# Side-chain edits in a minibinder for a bacterial polyketide cyclase

Target, a bacterial polyketide cyclase: MNSKTLTVSIKASPKKVFEFASKPENMPKWAQAFCKSIKMDGNAWRIETPMGPAKVRFVTDAKNGVLDHYVEVAPGVTVYVPMRVVANGKDSEVIFTLFQLPSMADDKFAEDIHMVEQDLSTLKKCCEG

Starting binder, 75 residues: SLYDLALEKARKLIKDGLKDEVFKILDYIANQQGIPSGKVIVLTDNPDRRLLVEAAQNLSPEEVKEIIEILKAEQ

The predicted pose of the binder on its target:
Amino acid sequence: MNSKTLTVSIKASPKKVFEFASKPENMPKWAQAFCKSIKMDGNAWRIETPMGPAKVRFVTDAKNGVLDHYVEVAPGVTVYVPMRVVANGKDSEVIFTLFQLPSMADDKFAEDIHMVEQDLSTLKKCCEG
Amino acid sequence: SLYDLALEKARKLIKDGLKDEVFKILDYIANQQGIPSGKVIVLTDNPDRRLLVEAAQNLSPEEVKEIIEILKAEQ
């Protein structure tokens, strides 16, 4: 399966980056390409995306910098979105991996890469500012 | 073939009352718009849904869109 791993260097501590990025309410502040809004609906998080509403489950681990999330695209069908923050001295590197399914057109995958690059740049600004 | 398997399982799921779910799955696989590209993980015990997803995600976008049009014409 074709993949692309994106990184951004953030001049802020891993703790600061993790605390910001791990809060679901902050997702629309930086992940603007796919999250227009987020709210708790019962005991699950619901986001508004360009394709409509979706449920999201956050899987985080502060010790290891894990910022994974799982997006339910249909009942019982979930997309895994891996994300990590790691130390670079006093600063941070954020790692985000995209996967291209064989069914996805190359131009759509390239568009997704650009959108995530923009969102990571926004995350950098949020954490540095 | 993976094409024939995907079409078979989609038809069965539609017959079982899961039409909207089938089209949501196939639309996602063909287009993946509005959600960052990621690994598709099936978390259901339904073997027909699992086989649909596994087969369709290995087809070309054109093949998945053709399956969508066939299924629409059958409704």

The site centres on target strands that offer backbone hydrogen bonds at Thr78 and Tyr80, beside a hydrophobic patch of Val71, Val73, Val77 and Val79. Nearby, target loops present Pro75, Leu101 and Met104, and a helix presents Phe109 and Asp112. The binder lays its second helix over the patch, follows it with a loop, and pairs a short strand with the target's backbone.

All structures and binding outcomes described here come from computation, and none has been measured experimentally. Each round is compared with the parent sequence, meaning the best design up to that point.

## Round 1: glutamate in place of Leu43

With glutamate at this binder loop position, the modelled interaction gets stronger. Leucine rests against target Thr78 and makes a backbone hydrogen bond with Gly76. Glutamate keeps that bond, hydrogen bonds to Thr78 and forms a salt bridge with target Arg57. Pairing with that positive charge probably explains the gain, although packing also shifts elsewhere. Glu43 enters the parent sequence.

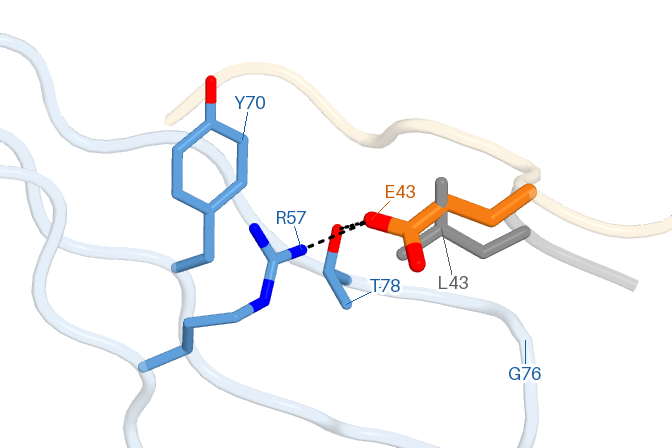
Glutamate (orange) in place of binder Leu43 (gray), with target Arg57, Tyr70, Gly76 and Thr78 in blue. Each close-up shows one of several predicted models, with close polar atoms joined by dashes; only those that persist from model to model count as bonds in the text.

## Round 2: isoleucine in place of Gly38

The Ile38 variant is a far poorer predicted binder. Just before the binder's strand, glycine lightly brushes target Val79, Tyr80, Phe99 and Leu101. With isoleucine, the binder cannot be placed reliably, so there are no new contacts to interpret. The loop may need glycine's small size or its unusual range of backbone angles.

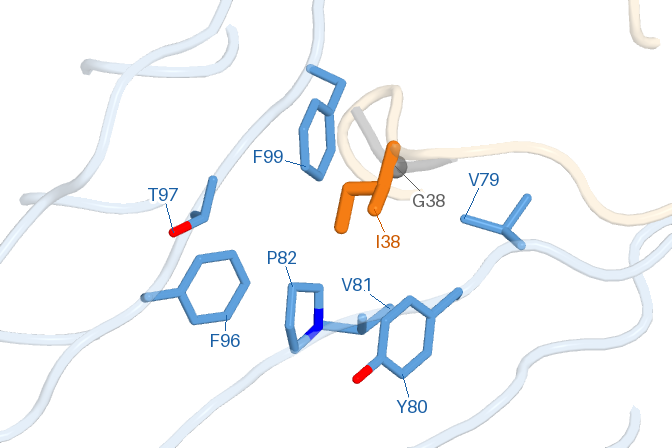
Isoleucine in place of Gly38, with target residues including Val79, Tyr80 and Phe99.

## Round 3: leucine in place of Val53

Leucine here, in the binder's third helix, is expected to reduce affinity. Both side chains touch target Val77, but binder Arg49 loses its contact with that valine, while binder Ile41 gains one with target Tyr70. Leucine branches farther from the backbone than valine and may fit less neatly. The parent sequence keeps Val53.

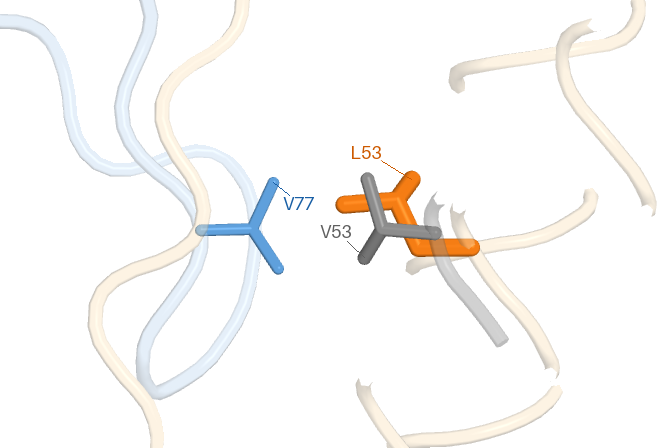
Leucine in place of Val53, beside target Val77.

## Round 4: leucine in place of Gly38

This edit is predicted to be very harmful. Glycine's glancing contacts again give way to a complex with no dependable arrangement. Moving the branch point does not rescue the side chain, which suggests that the difficulty goes beyond isoleucine's particular shape.

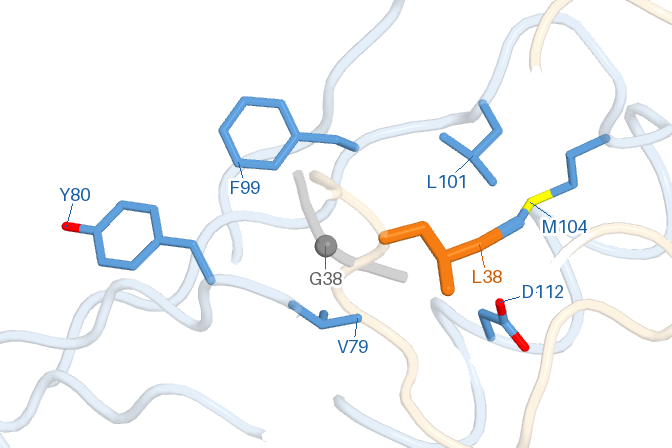
Leucine in place of Gly38, with target residues including Val79, Tyr80, Phe99 and Leu101.

## Round 5: isoleucine in place of Ser37

The modelled interaction gets weaker with isoleucine in this binder loop. Serine nestles among target Leu98, Met104 and Phe109 and hydrogen bonds to Asp112. Isoleucine retains a backbone bond with target Phe99 and touches Leu101 and Met104, but loses Leu98, Phe109 and Asp112. A small hydroxyl side chain seems better suited to the neighbouring carboxylate, and Ser37 stays.

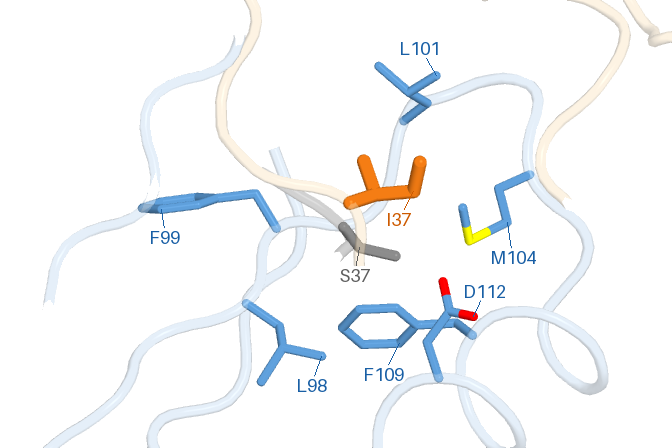
Isoleucine in place of Ser37, with target residues including Leu98, Phe109 and Asp112.

## Round 6: tyrosine in place of Asn58

Tyrosine in this part of the binder's third helix is predicted to be harmless, with no clear benefit. Like asparagine, it lies against target Pro102. Aromatic rings can stack well on proline, but this one finds no additional partner and is not kept.

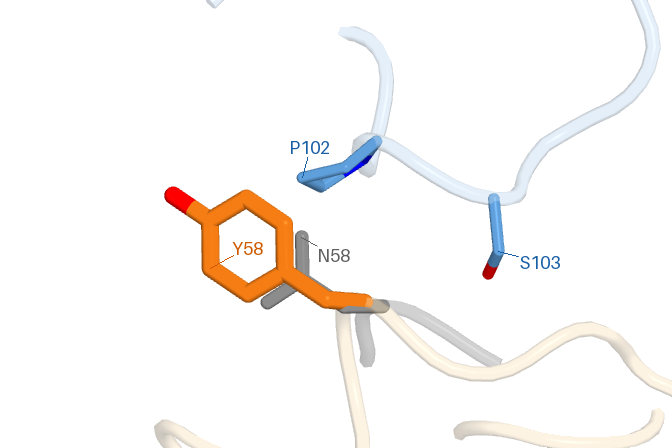
Tyrosine in place of Asn58, near target Pro102 and Ser103.

## Round 7: glutamate in place of Ile70

Predicted affinity is about the same with Glu70. Neither residue makes lasting contact with the target from this spot in the binder's fourth helix, which probably explains why even a new charge matters little. Ile70 remains.

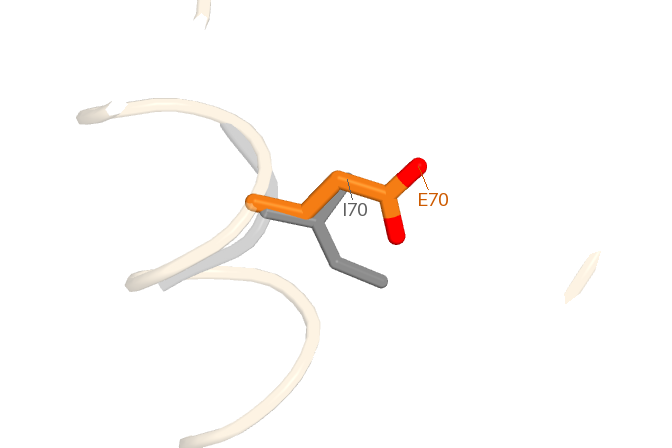
Glutamate in place of Ile70, with no target residue near enough to show.

## Round 8: lysine in place of Gln57

Lysine at this position in the binder's third helix leaves the modelled interaction essentially unchanged. Gln57 has a backbone-mediated hydrogen bond with target Ser103. Lysine also bonds there and touches target Leu101, while binder Arg49 slips off target Val77. The small shifts may cancel, and the edit is set aside.

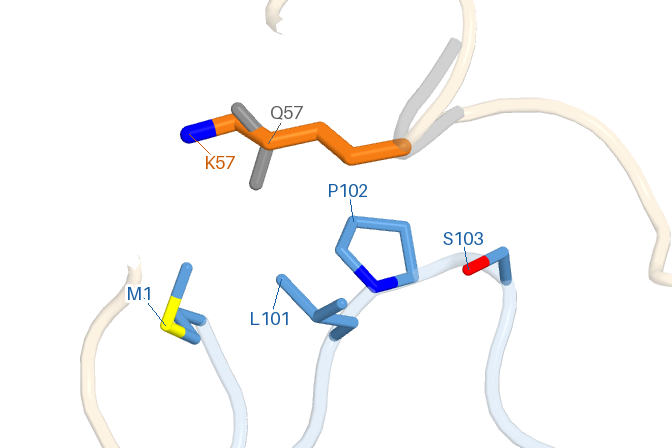
Lysine in place of Gln57, with target residues including Leu101, Pro102 and Ser103.

## Round 9: valine in place of Gly38

The Val38 design is expected to be a much weaker binder. Where glycine skims the target, even this smaller branched residue leaves the binder's placement uncertain. All three replacements are consistent with a shortage of room or a backbone shape that needs glycine, and they cannot distinguish the two. Gly38 stays.

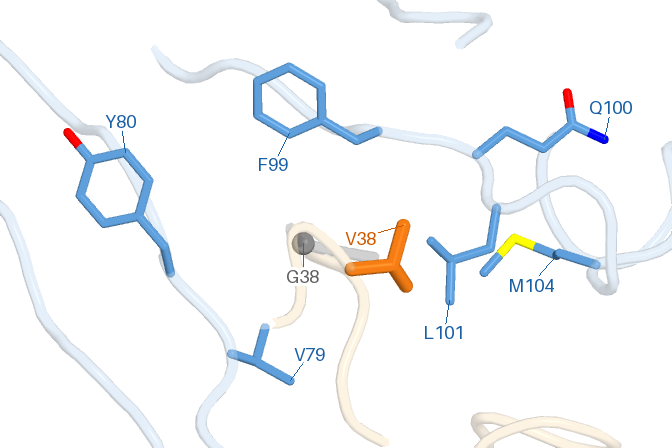
Valine in place of Gly38, with target residues including Val79, Tyr80, Phe99 and Leu101.

## Round 10: lysine in place of Arg49

This edit in the binder's third helix is expected to enhance affinity. Both residues are positive, hydrogen bond to the backbone of target Pro75 and lean on Val77. Elsewhere, binder Glu43 loses its hydrogen bond to target Thr78, so the contacts do not account for the improvement. Lys49 is carried forward.

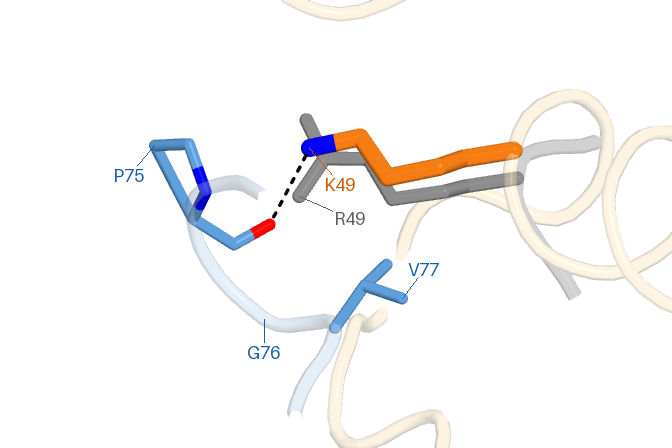
Lysine in place of Arg49, beside target Pro75, Gly76 and Val77.

## Round 11: aspartate in place of Glu21

Aspartate here, in the binder's second helix, makes a better predicted binder. Glutamate touches target Ala74 and Pro75. Aspartate touches only Pro75, and binder Lys24 takes up the Ala74 contact. The shorter side chain may let the helix settle against this target turn while preserving the charge. Asp21 joins the parent sequence.

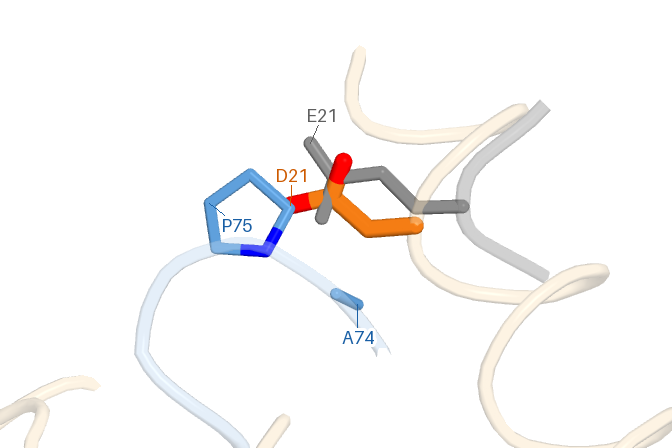
Aspartate in place of Glu21, next to target Ala74 and Pro75.

## Round 12: phenylalanine in place of Tyr28

Removing this hydroxyl from the binder's second helix is predicted to be neutral. Either ring covers target Val73 and Val79. Phenylalanine also reaches target Leu101, but binder Ser37 loses its Met104 contact and its backbone bond to Asp112. The ring appears to matter more than the hydroxyl, and Tyr28 is retained.

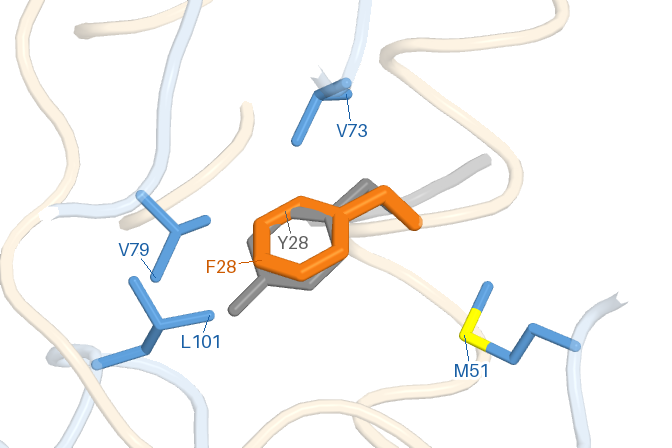
Phenylalanine in place of Tyr28, with target Met51, Val73, Val79 and Leu101.

## Round 13: valine in place of Gly34

Valine at this binder loop position is predicted to be harmful. Glycine only grazes target Phe34, Thr49 and Met51. Valine reaches target Val71, while binder Ile35 leaves Val71 and Val79 for target Phe34. The added side chain seems to displace a well-seated neighbour, so the parent sequence keeps glycine.

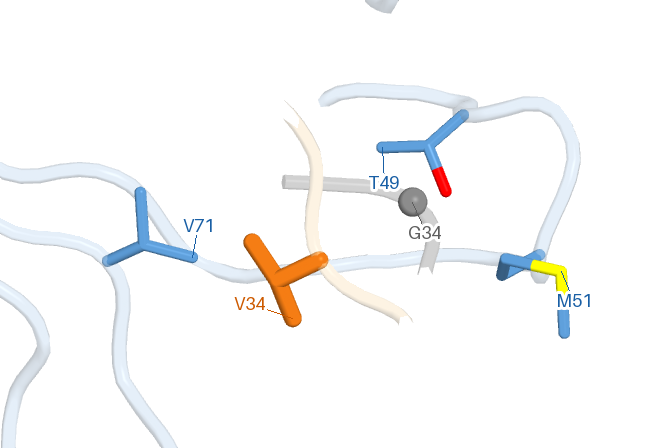
Valine in place of Gly34, with target Thr49, Met51 and Val71.

## Round 14: phenylalanine in place of Ser37

With Phe37, the modelled interaction gets much weaker. Serine's hydrogen bonds to target Phe99 and Asp112 disappear along with its packing, and the ring meets target Phe34 instead. As with isoleucine, a larger nonpolar group apparently cannot serve where a small hydrogen-bonding one fits. The edit is dropped.

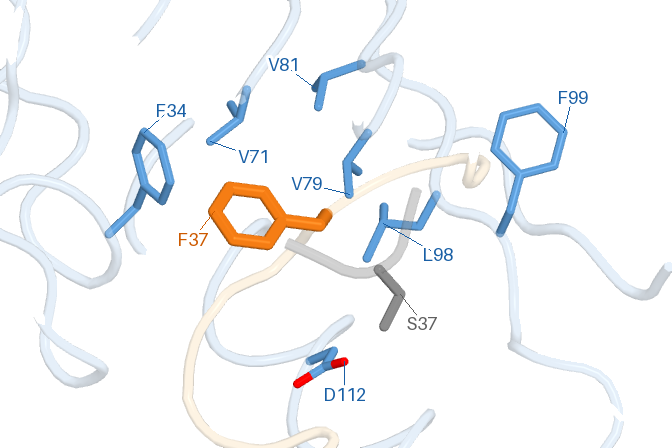
Phenylalanine in place of Ser37, with target residues including Phe34, Phe99 and Asp112.

## Round 15: tyrosine in place of Val40

Tyrosine in the binder's strand is expected to reduce affinity sharply. Valine sits against target Leu101. Tyrosine touches both Leu101 and Val79, but binder Gln32 loses its own hold on Leu101. Crowding is plausible, though these modest changes hardly explain so large an effect. Val40 stays.

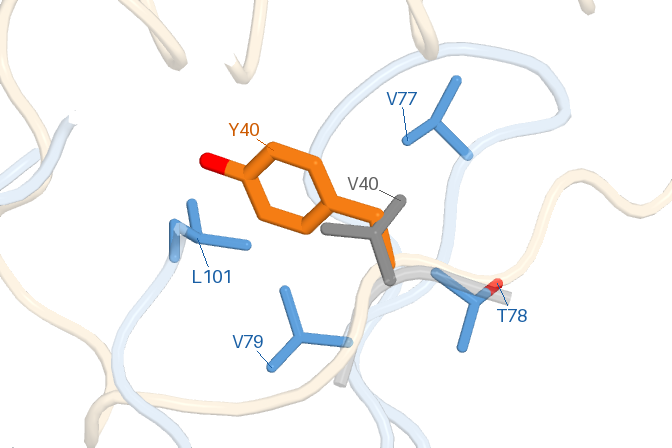
Tyrosine in place of Val40, with target Val77, Thr78, Val79 and Leu101.

## Round 16: phenylalanine in place of Ile29 and isoleucine in place of Val53

Together, these edits are predicted to be helpful. In the binder's second helix, Ile29 has no persistent target contact in the parent sequence, whereas phenylalanine reaches target Val77. In the third helix, isoleucine keeps valine's Val77 contact and adds target Gly76. Nearby, binder Tyr28 shifts from target Val79 to Val77. Fuller hydrophobic packing around Val77 may underlie the gain, but neither edit is tested alone, so the credit belongs to the pair. Both are kept.

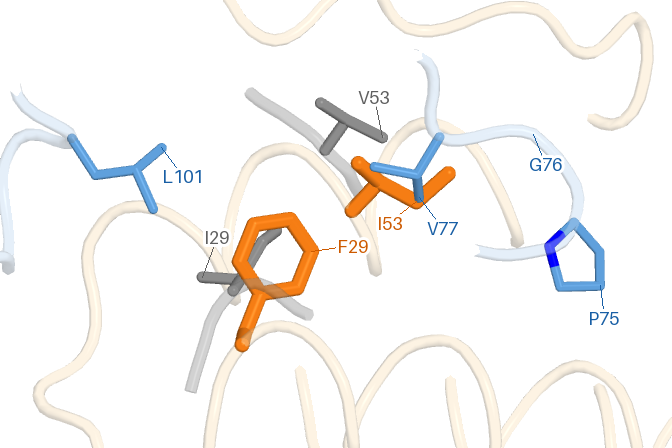
Phenylalanine in place of Ile29 and isoleucine in place of Val53, with target Pro75, Gly76, Val77 and Leu101.

## The design with Asp21, Phe29, Glu43, Lys49 and Ile53

The best design overall: SLYDLALEKARKLIKDGLKDDVFKILDYFANQQGIPSGKVIVETDNPDKRLLIEAAQNLSPEEVKEIIEILKAEQ

It is expected to be a far stronger binder than the starting sequence, and its interface is modelled with confidence.

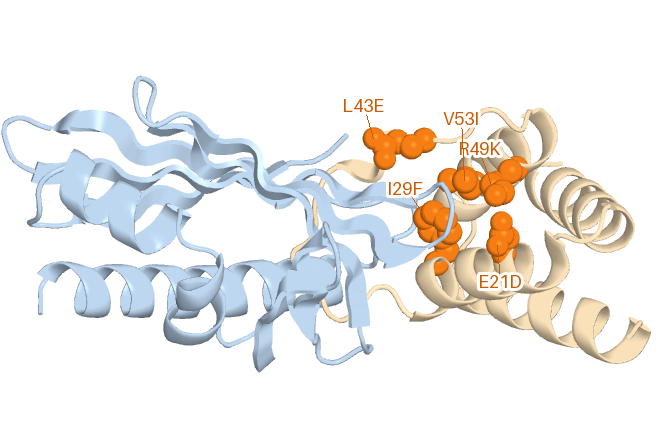
The whole complex, with the target pale blue, the binder pale orange and side chains that differ from the start as orange spheres.

## What this target wants from a binder

The predictions favor backbone pairing from binder Lys39, Ile41 and Glu43 to target Tyr80, Thr78 and Gly76, with an acidic side chain at position 43 to meet target Arg57. They also favor hydrophobic cover for the target's valine patch, supplied by binder Ile25, Ile35, either tyrosine or phenylalanine at 28, and the Phe29 and Ile53 pair. Near target Pro75, aspartate is preferred to glutamate at binder position 21. Lysine is preferred to arginine at 49, although it is not among the best design's interface contacts.

In the binder's loop, the predictions favor small residues: glycine at 34 and 38, and serine at 37 to hydrogen bond with target Asp112. The changes to avoid are larger hydrophobic side chains at those positions, tyrosine at 40 and leucine at 53. The edits tried at 57, 58 and 70 make little predicted difference.